Researcher: This site on a thioredoxin family protein from Bacillales mixes aromatic and aliphatic side chains with arginines, lysines and acidic residues. A binder has to cover the greasy parts while leaving the charged groups either water or a partner. Which side chains manage that?

The target sequence is: MKTEQQYFEEGKSIQTYMNDMSTLKEESLAVYEQFQLPKDGLADKLKAHKLHFLAITEDWCGDAMMINPIIRKVAEAAGIDVRVALRDADTELIDRHLTNGGRAIPIILIFNNEGNLLGKWGPRAPEVQQIVDELRATLPSKEDPSFEEKQKEVFSSLRRRYKEEPALWSYVYNSFKETVLAVVK

The starting design, a 64-residue minibinder, is: GEEDFKELLAKFGYDEKFAKRMYKVFAMRFGEELKKASNQKELWELMLEAADRDGNFIFLFAPQ

Backbone model:
Amino acid sequence: MKTEQQYFEEGKSIQTYMNDMSTLKEESLAVYEQFQLPKDGLADKLKAHKLHFLAITEDWCGDAMMINPIIRKVAEAAGIDVRVALRDADTELIDRHLTNGGRAIPIILIFNNEGNLLGKWGPRAPEVQQIVDELRATLPSKEDPSFEEKQKEVFSSLRRRYKEEPALWSYVYNSFKETVLAVVK
Amino acid sequence: GEEDFKELLAKFGYDEKFAKRMYKVFAMRFGEELKKASNQKELWELMLEAADRDGNFIFLFAPQ
Repeated sequence: MKTEQQYFEEGKSIQTYMNDMSTLKEESLAVYEQFQLPKDGLADKLKAHKLHFLAITEDWCGDAMMINPIIRKVAEAAGIDVRVALRDADTELIDRHLTNGGRAIPIILIFNNEGNLLGKWGPRAPEVQQIVDELRATLPSKEDPSFEEKQKEVFSSLRRRYKEEPALWSYVYNSFKETVLAVVK
Repeated sequence: GEEDFKELLAKFGYDEKFAKRMYKVFAMRFGEELKKASNQKELWELMLEAADRDGNFIFLFAPQ
């Protein structure tokens, strides 16, 4: 049975992963280019702890499209190595990190220099989760003839917001910051 | 089956290559339930369940 650290050691760098994406690549790289890292001292604090991260993810995942570039940018500023494990290439890893019984992604595993798992973050910032829940609540009954079209409209709008709205990126950043600061104490 | 799944995804603007890939993802996730789905309505209901249960597939309904 592989440890979480062994999955990290086998993982592709997040930079190479993002350059190799077969779907959502342009959107994810656009978020990476446009996200402005806050000047709040996080990167300098994290440098002292010599961390590394493993993202459990897949390129078709819309949440990961927005989240992965933000994690990457934080890590680059902090000198942190981030690697990727594909959720569906080996489901034993995601099955150790279920969210309410589901294989929700992305999950970011946080390690110290010795390869010990300190904690994890994901799959969504609370504010983003609330937005998704509120949008789902606007949908009619699944039996309603308009359901398919309304769902398409709602989630097309959300996809655009994930790719274009810095406020959503800030929710992700601040949620991740809170988690990573908590696990290094 | 897979042909019904491809036709369903084509309604959302997805090409055959992407639809084949997503069918494999759904087969890994749903196995026997995917085999039982005999028409597009039943496949649609599985897609909705996946989006609801895992939260992962929300943009499957929102192609470029």

Modeller: The structures and the changes in binding all come from computation on predicted interfaces, and none is measured. Each round makes a substitution in the parent, meaning the best design so far, and is compared with it.

Researcher: What does N56S do, in the binder's fourth helix?

Modeller: Computed binding goes up. Asn56 lies against the target's Trp60 and Ala104 and hydrogen bonds to the backbone of Arg103 and Ile105. Ser56 gives up those backbone bonds, stays against Trp60 and hydrogen bonds to target Arg87 instead. The binder's Pro63 also comes to rest on target Lys152. A smaller polar side chain may fit more easily among these target loops. This variant becomes the parent.

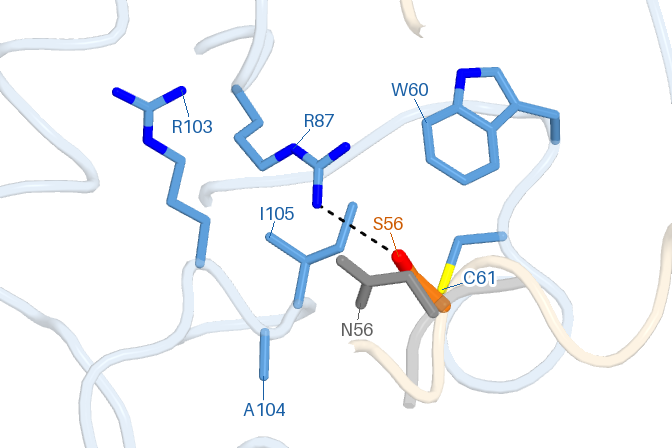
N56S, with the old side chain in gray, the new one in orange, and target Trp60, Cys61, Arg87, Arg103, Ala104 and Ile105 in blue. Here and below, any dashes link polar atoms that lie close in one sampled model; only those that persist from model to model count as bonds in the text.

Researcher: And F57H, at the neighbouring position?

Modeller: Computed binding goes down sharply. Phe57 packs against target Trp60, whereas the histidine variant has no reliably predicted placement on the target, so its contacts cannot be read. Histidine is smaller and more polar, and my inference is that it covers the tryptophan's broad ring less well.

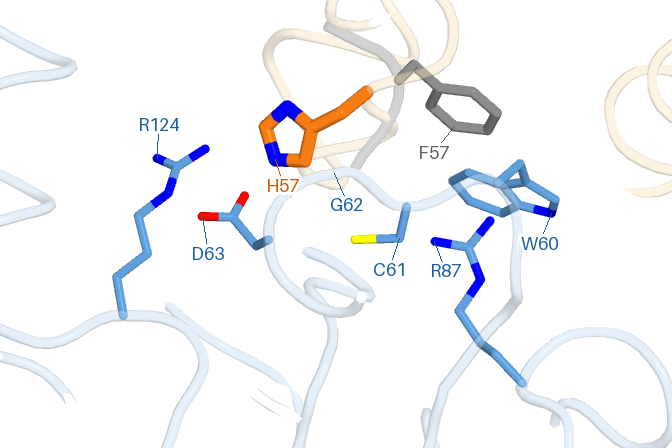
F57H beside target Trp60, Cys61, Gly62, Asp63, Arg87 and Arg124.

Researcher: Further along that helix, how does F61Y fare?

Modeller: It sends computed binding a long way down. Phe61 rests on target Gln151, and with tyrosine the arrangement of the complex becomes uncertain. The only addition is a hydroxyl, which might lack room or a hydrogen-bonding partner, but the parent's contact alone does not explain so large a loss.

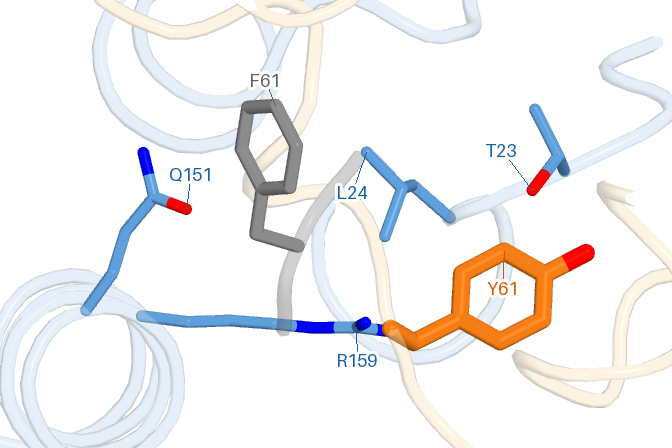
F61Y laid onto the parent's pose, with target Thr23, Leu24, Gln151 and Arg159.

Researcher: What about F26L, in the binder's second helix?

Modeller: Computed binding goes down steeply here too. Phe26 has no consistent contact with the target, and the leucine variant yields no trustworthy complex, so contacts offer no explanation. The ring may support the binder's own fold in a way that the smaller leucine cannot.

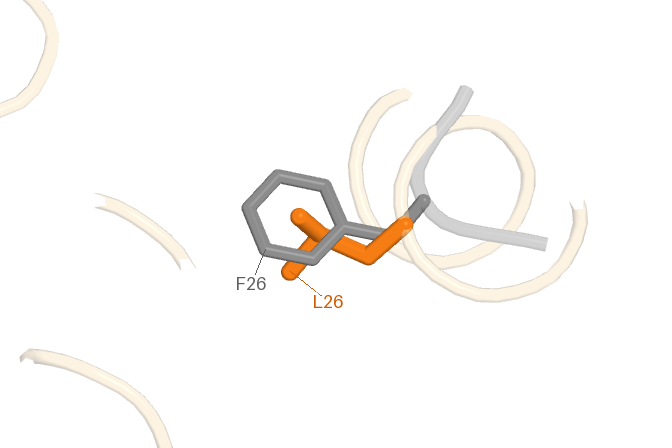
F26L, with no target residue near enough to be drawn.

Researcher: D54E lengthens an acidic side chain in the loop before the fourth helix. What follows?

Modeller: Computed binding goes down by a wide margin. The binder's Asp54 forms a salt bridge with target Arg87. Glutamate keeps the charge, yet the variant cannot be placed with confidence. That suggests charge is not enough, and that the reach of the carboxylate or the shape of the loop also matters.

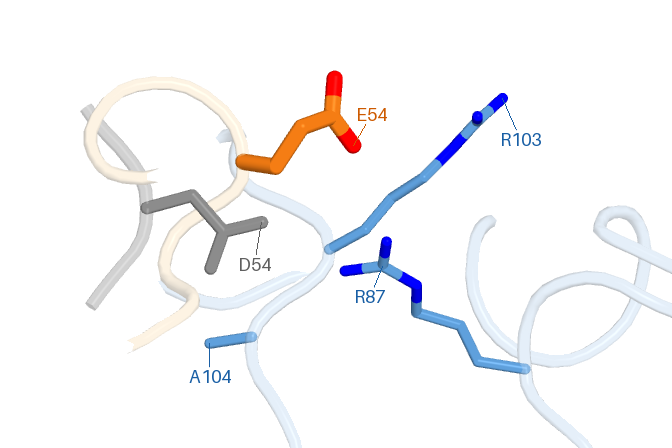
D54E near target Arg87, Arg103 and Ala104.

Researcher: Back in the fourth helix, what comes of F59V?

Modeller: Computed binding goes far down. Phe59 nestles against the target's Gly62, Phe155, Leu158, Arg159 and Tyr162, spanning a loop and a helix. No dependable pose emerges with valine. It is probably too short to fill that largely hydrophobic space, and its branching near the backbone is also less suited to a helix.

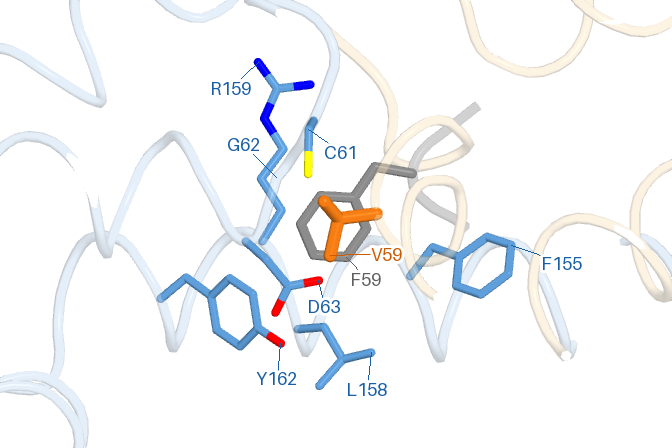
F59V among target residues including Gly62, Phe155, Leu158, Arg159 and Tyr162.

Researcher: How does D54Q compare with the parent?

Modeller: It takes computed binding down heavily, and the binding geometry is again unresolved. Neutral glutamine cannot reproduce the salt bridge from Asp54 to target Arg87. Since glutamate also fares badly, though, lost charge cannot be the common cause. Both replacements are longer, so I infer that this loop needs the compact shape of aspartate.

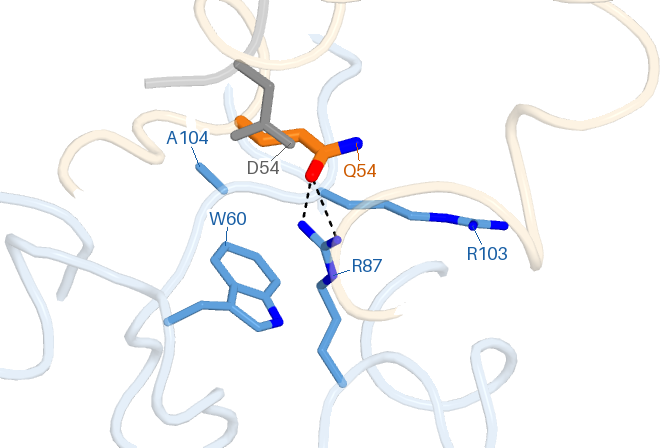
D54Q with target Trp60, Arg87, Arg103 and Ala104.

Researcher: What happens with W44Y, in the binder's third helix?

Modeller: This time computed binding goes up. Trp44 leans on target Glu148; Tyr44 keeps that contact and adds a hydrogen bond to target Gln151. A ring with a polar tip seems well matched to this polar stretch of helix, even though the salt bridge between binder Asp52 and target Lys142 drops out. The parent now carries N56S+W44Y.

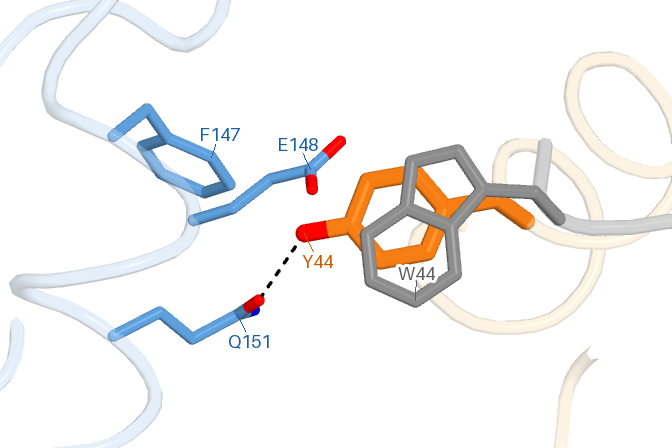
W44Y alongside target Phe147, Glu148 and Gln151.

Researcher: And Y44A, at the same position?

Modeller: Computed binding goes down a great deal. Alanine loses the packing on target Glu148 and the hydrogen bond to Gln151, and makes no lasting contact of its own. Among other shifts, binder Ala62 leaves target Ser156, and binder Arg29 comes near the like-charged target Arg103. Taken with tryptophan and tyrosine, this suggests that position 44 needs enough bulk to reach the target helix.

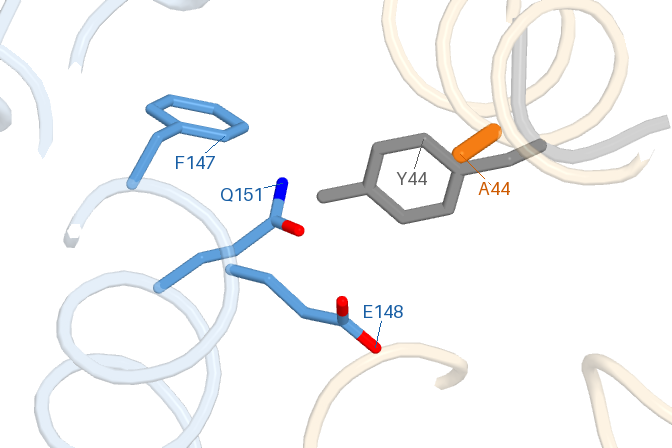
Y44A shown with target Phe147, Glu148 and Gln151.

Researcher: What is the effect of S56W?

Modeller: Computed binding goes down markedly. In this parent, Ser56 fits against the target's Trp60, Cys61 and Ile105 and hydrogen bonds to Arg87. Tryptophan only grazes Trp60 and Cys61, and the backbone hydrogen bond from binder Phe59 to target Arg159 disappears too. The larger side chain makes less contact, presumably because it cannot fit where serine sits.

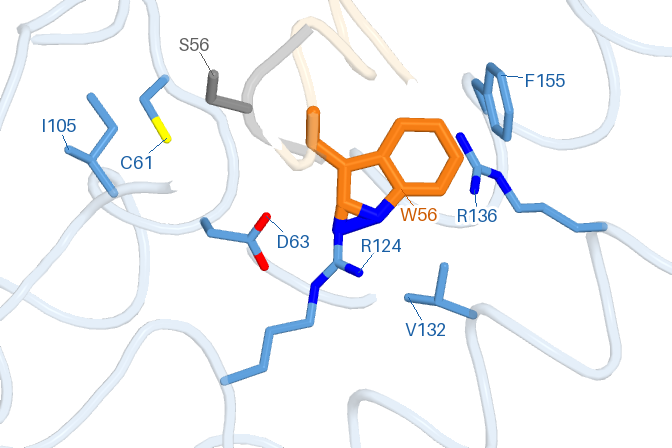
S56W amid target residues including Cys61, Asp63, Ile105, Arg124 and Phe155.

Researcher: In the third helix, how does E45W turn out?

Modeller: Computed binding goes down, though less severely. Glu45 makes a salt bridge with target Lys142, whereas tryptophan merely lies against that lysine. Other contacts shift both ways: binder Arg21 gains a salt bridge to target Glu58, for example, while binder Phe61 loses target Gln151. The likeliest reading is that packing does not repay the lost charge pairing.

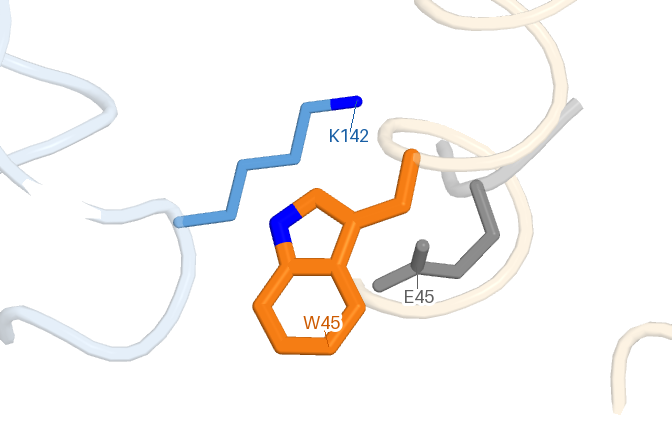
E45W next to target Lys142.

Researcher: What does L34I bring, in the second helix?

Modeller: Computed binding stays about level. Neither isomer touches the target consistently. Elsewhere, binder Ser56 swaps its hydrogen bond from target Arg87 to the backbone of Ile105, and binder Ile58 meets target Val132, with no evident net benefit. The parent keeps Leu34.

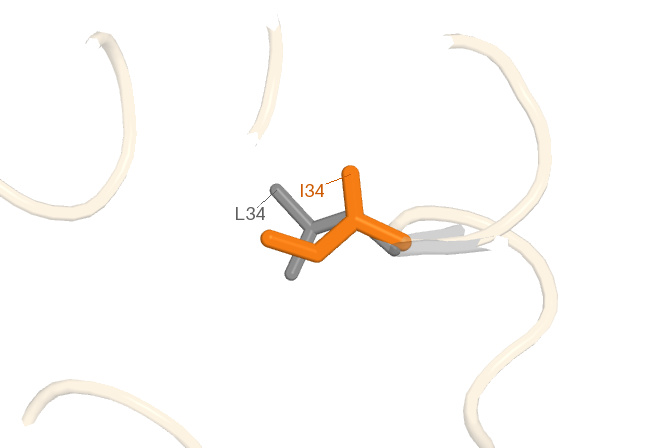
L34I, with no target residue within drawing range.

Researcher: And F12Y, in the first helix?

Modeller: With that substitution, computed binding goes up. Phe12 has no stable target contact in this parent, while Tyr12 packs against target Lys152. The backbone hydrogen bond to target Arg159 passes from binder Phe59 to Pro63, and binder Ala62 loses target Ser156. Phenylalanine reaches Lys152 in some other designs, including the start, so tyrosine's more polar ring may simply sit better beside the lysine. The parent becomes N56S+W44Y+F12Y.

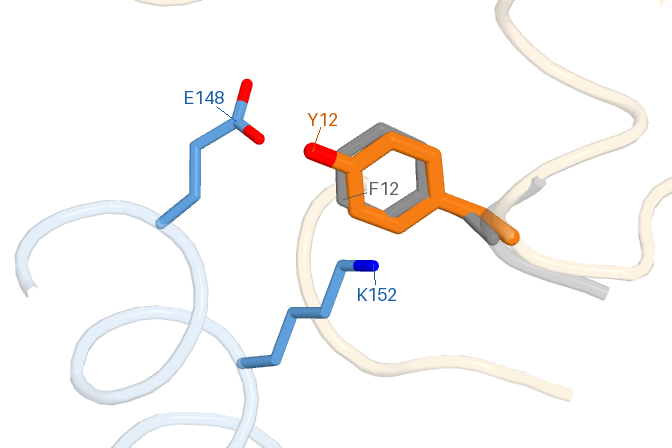
F12Y beside target Glu148 and Lys152.

Researcher: How does the second helix respond to R21L?

Modeller: Computed binding goes down drastically. Arg21 hydrogen bonds to target Ser22 and forms a salt bridge with target Asp59. Leucine can do neither and scarcely brushes them. Binder Phe18 gains contact with target Thr23, but that apparently cannot make up for the lost polar interactions.

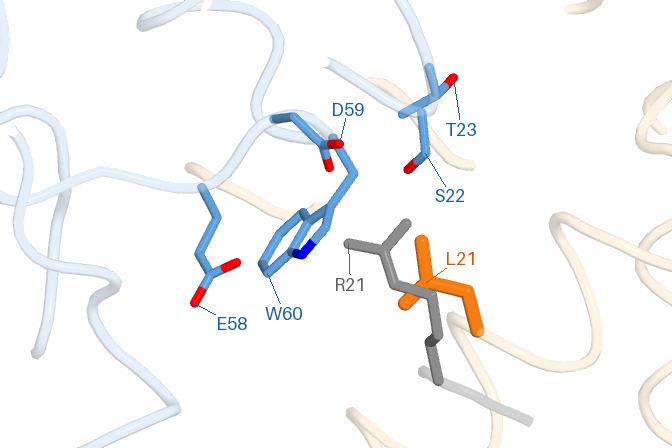
R21L with target Ser22, Thr23, Glu58, Asp59 and Trp60.

Researcher: What about G55D, at the start of the fourth helix?

Modeller: Computed binding goes up. Gly55 makes only glancing contact with the target's Asp63 and Arg124. Asp55 packs against Arg124 and forms salt bridges with it and with target Arg136, which plausibly accounts for the gain. Contact with target Trp60 also shifts, as binder Arg21 and Val25 pick it up and Ser56 loses it. G55D joins the parent.

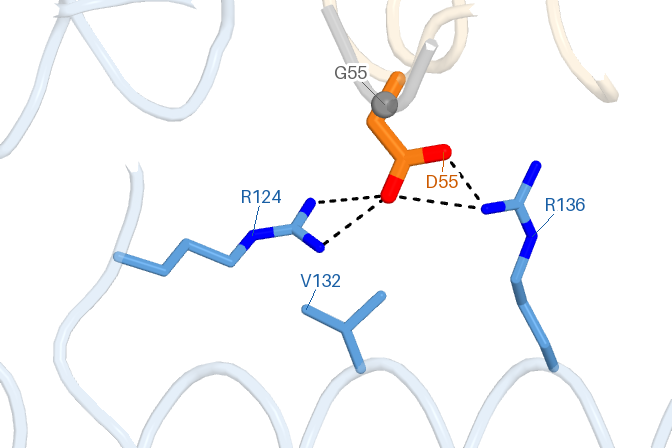
G55D near target Arg124, Val132 and Arg136.

Researcher: And M28L, in the second helix?

Modeller: Computed binding is essentially unchanged. Methionine and leucine both rest against target Asp88, so either seems able to supply this contact. The parent retains Met28.

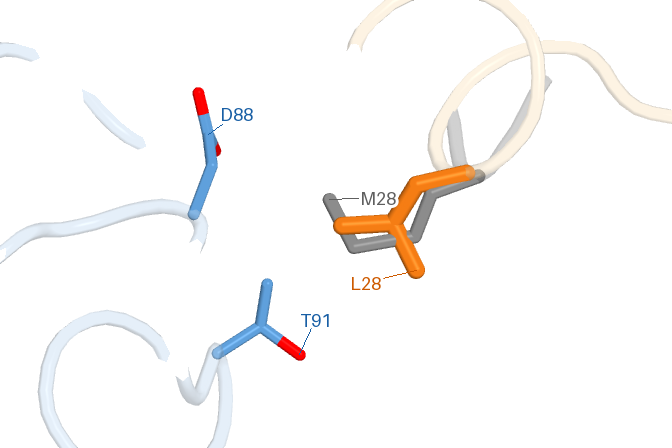
M28L alongside target Asp88 and Thr91.

Researcher: Which design ranks best overall?

Modeller: The one carrying F12Y+W44Y+G55D+N56S. Its computed binding is far above that of the start, and its interface is predicted with confidence.

Its sequence is: GEEDFKELLAKYGYDEKFAKRMYKVFAMRFGEELKKASNQKELYELMLEAADRDDSFIFLFAPQ

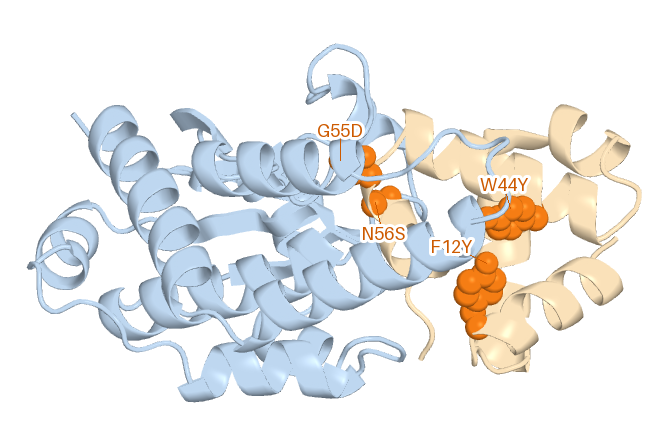
The whole final complex, with the target in pale blue, the binder in pale orange and the side chains that differ from the start as orange spheres.

Researcher: So what does this target want from a binder?

Modeller: The predictions favor phenylalanines along the binder's fourth helix: Phe57 on target Trp60, Phe59 against target Gly62, Leu158, Arg159 and Tyr162, and Phe61 on target Gln151. Around them they favor complementary charges, with binder Asp54 facing target Arg87, Asp55 facing Arg124 and Arg136, and Arg21 facing Asp59. Binder position 56 does best with a small polar serine, and positions 12 and 44 with tyrosines that reach the target helix bearing Glu148, Gln151 and Lys152.

They argue against making those phenylalanines smaller or more polar, lengthening Asp54, putting bulk at 56, cutting 44 back to alanine, or trading the binder's Arg21 or Glu45 for a hydrophobic residue. Conservative swaps at binder positions 28 and 34 make little predicted difference, but Phe26 is best kept, even though it has no steady hold on the target.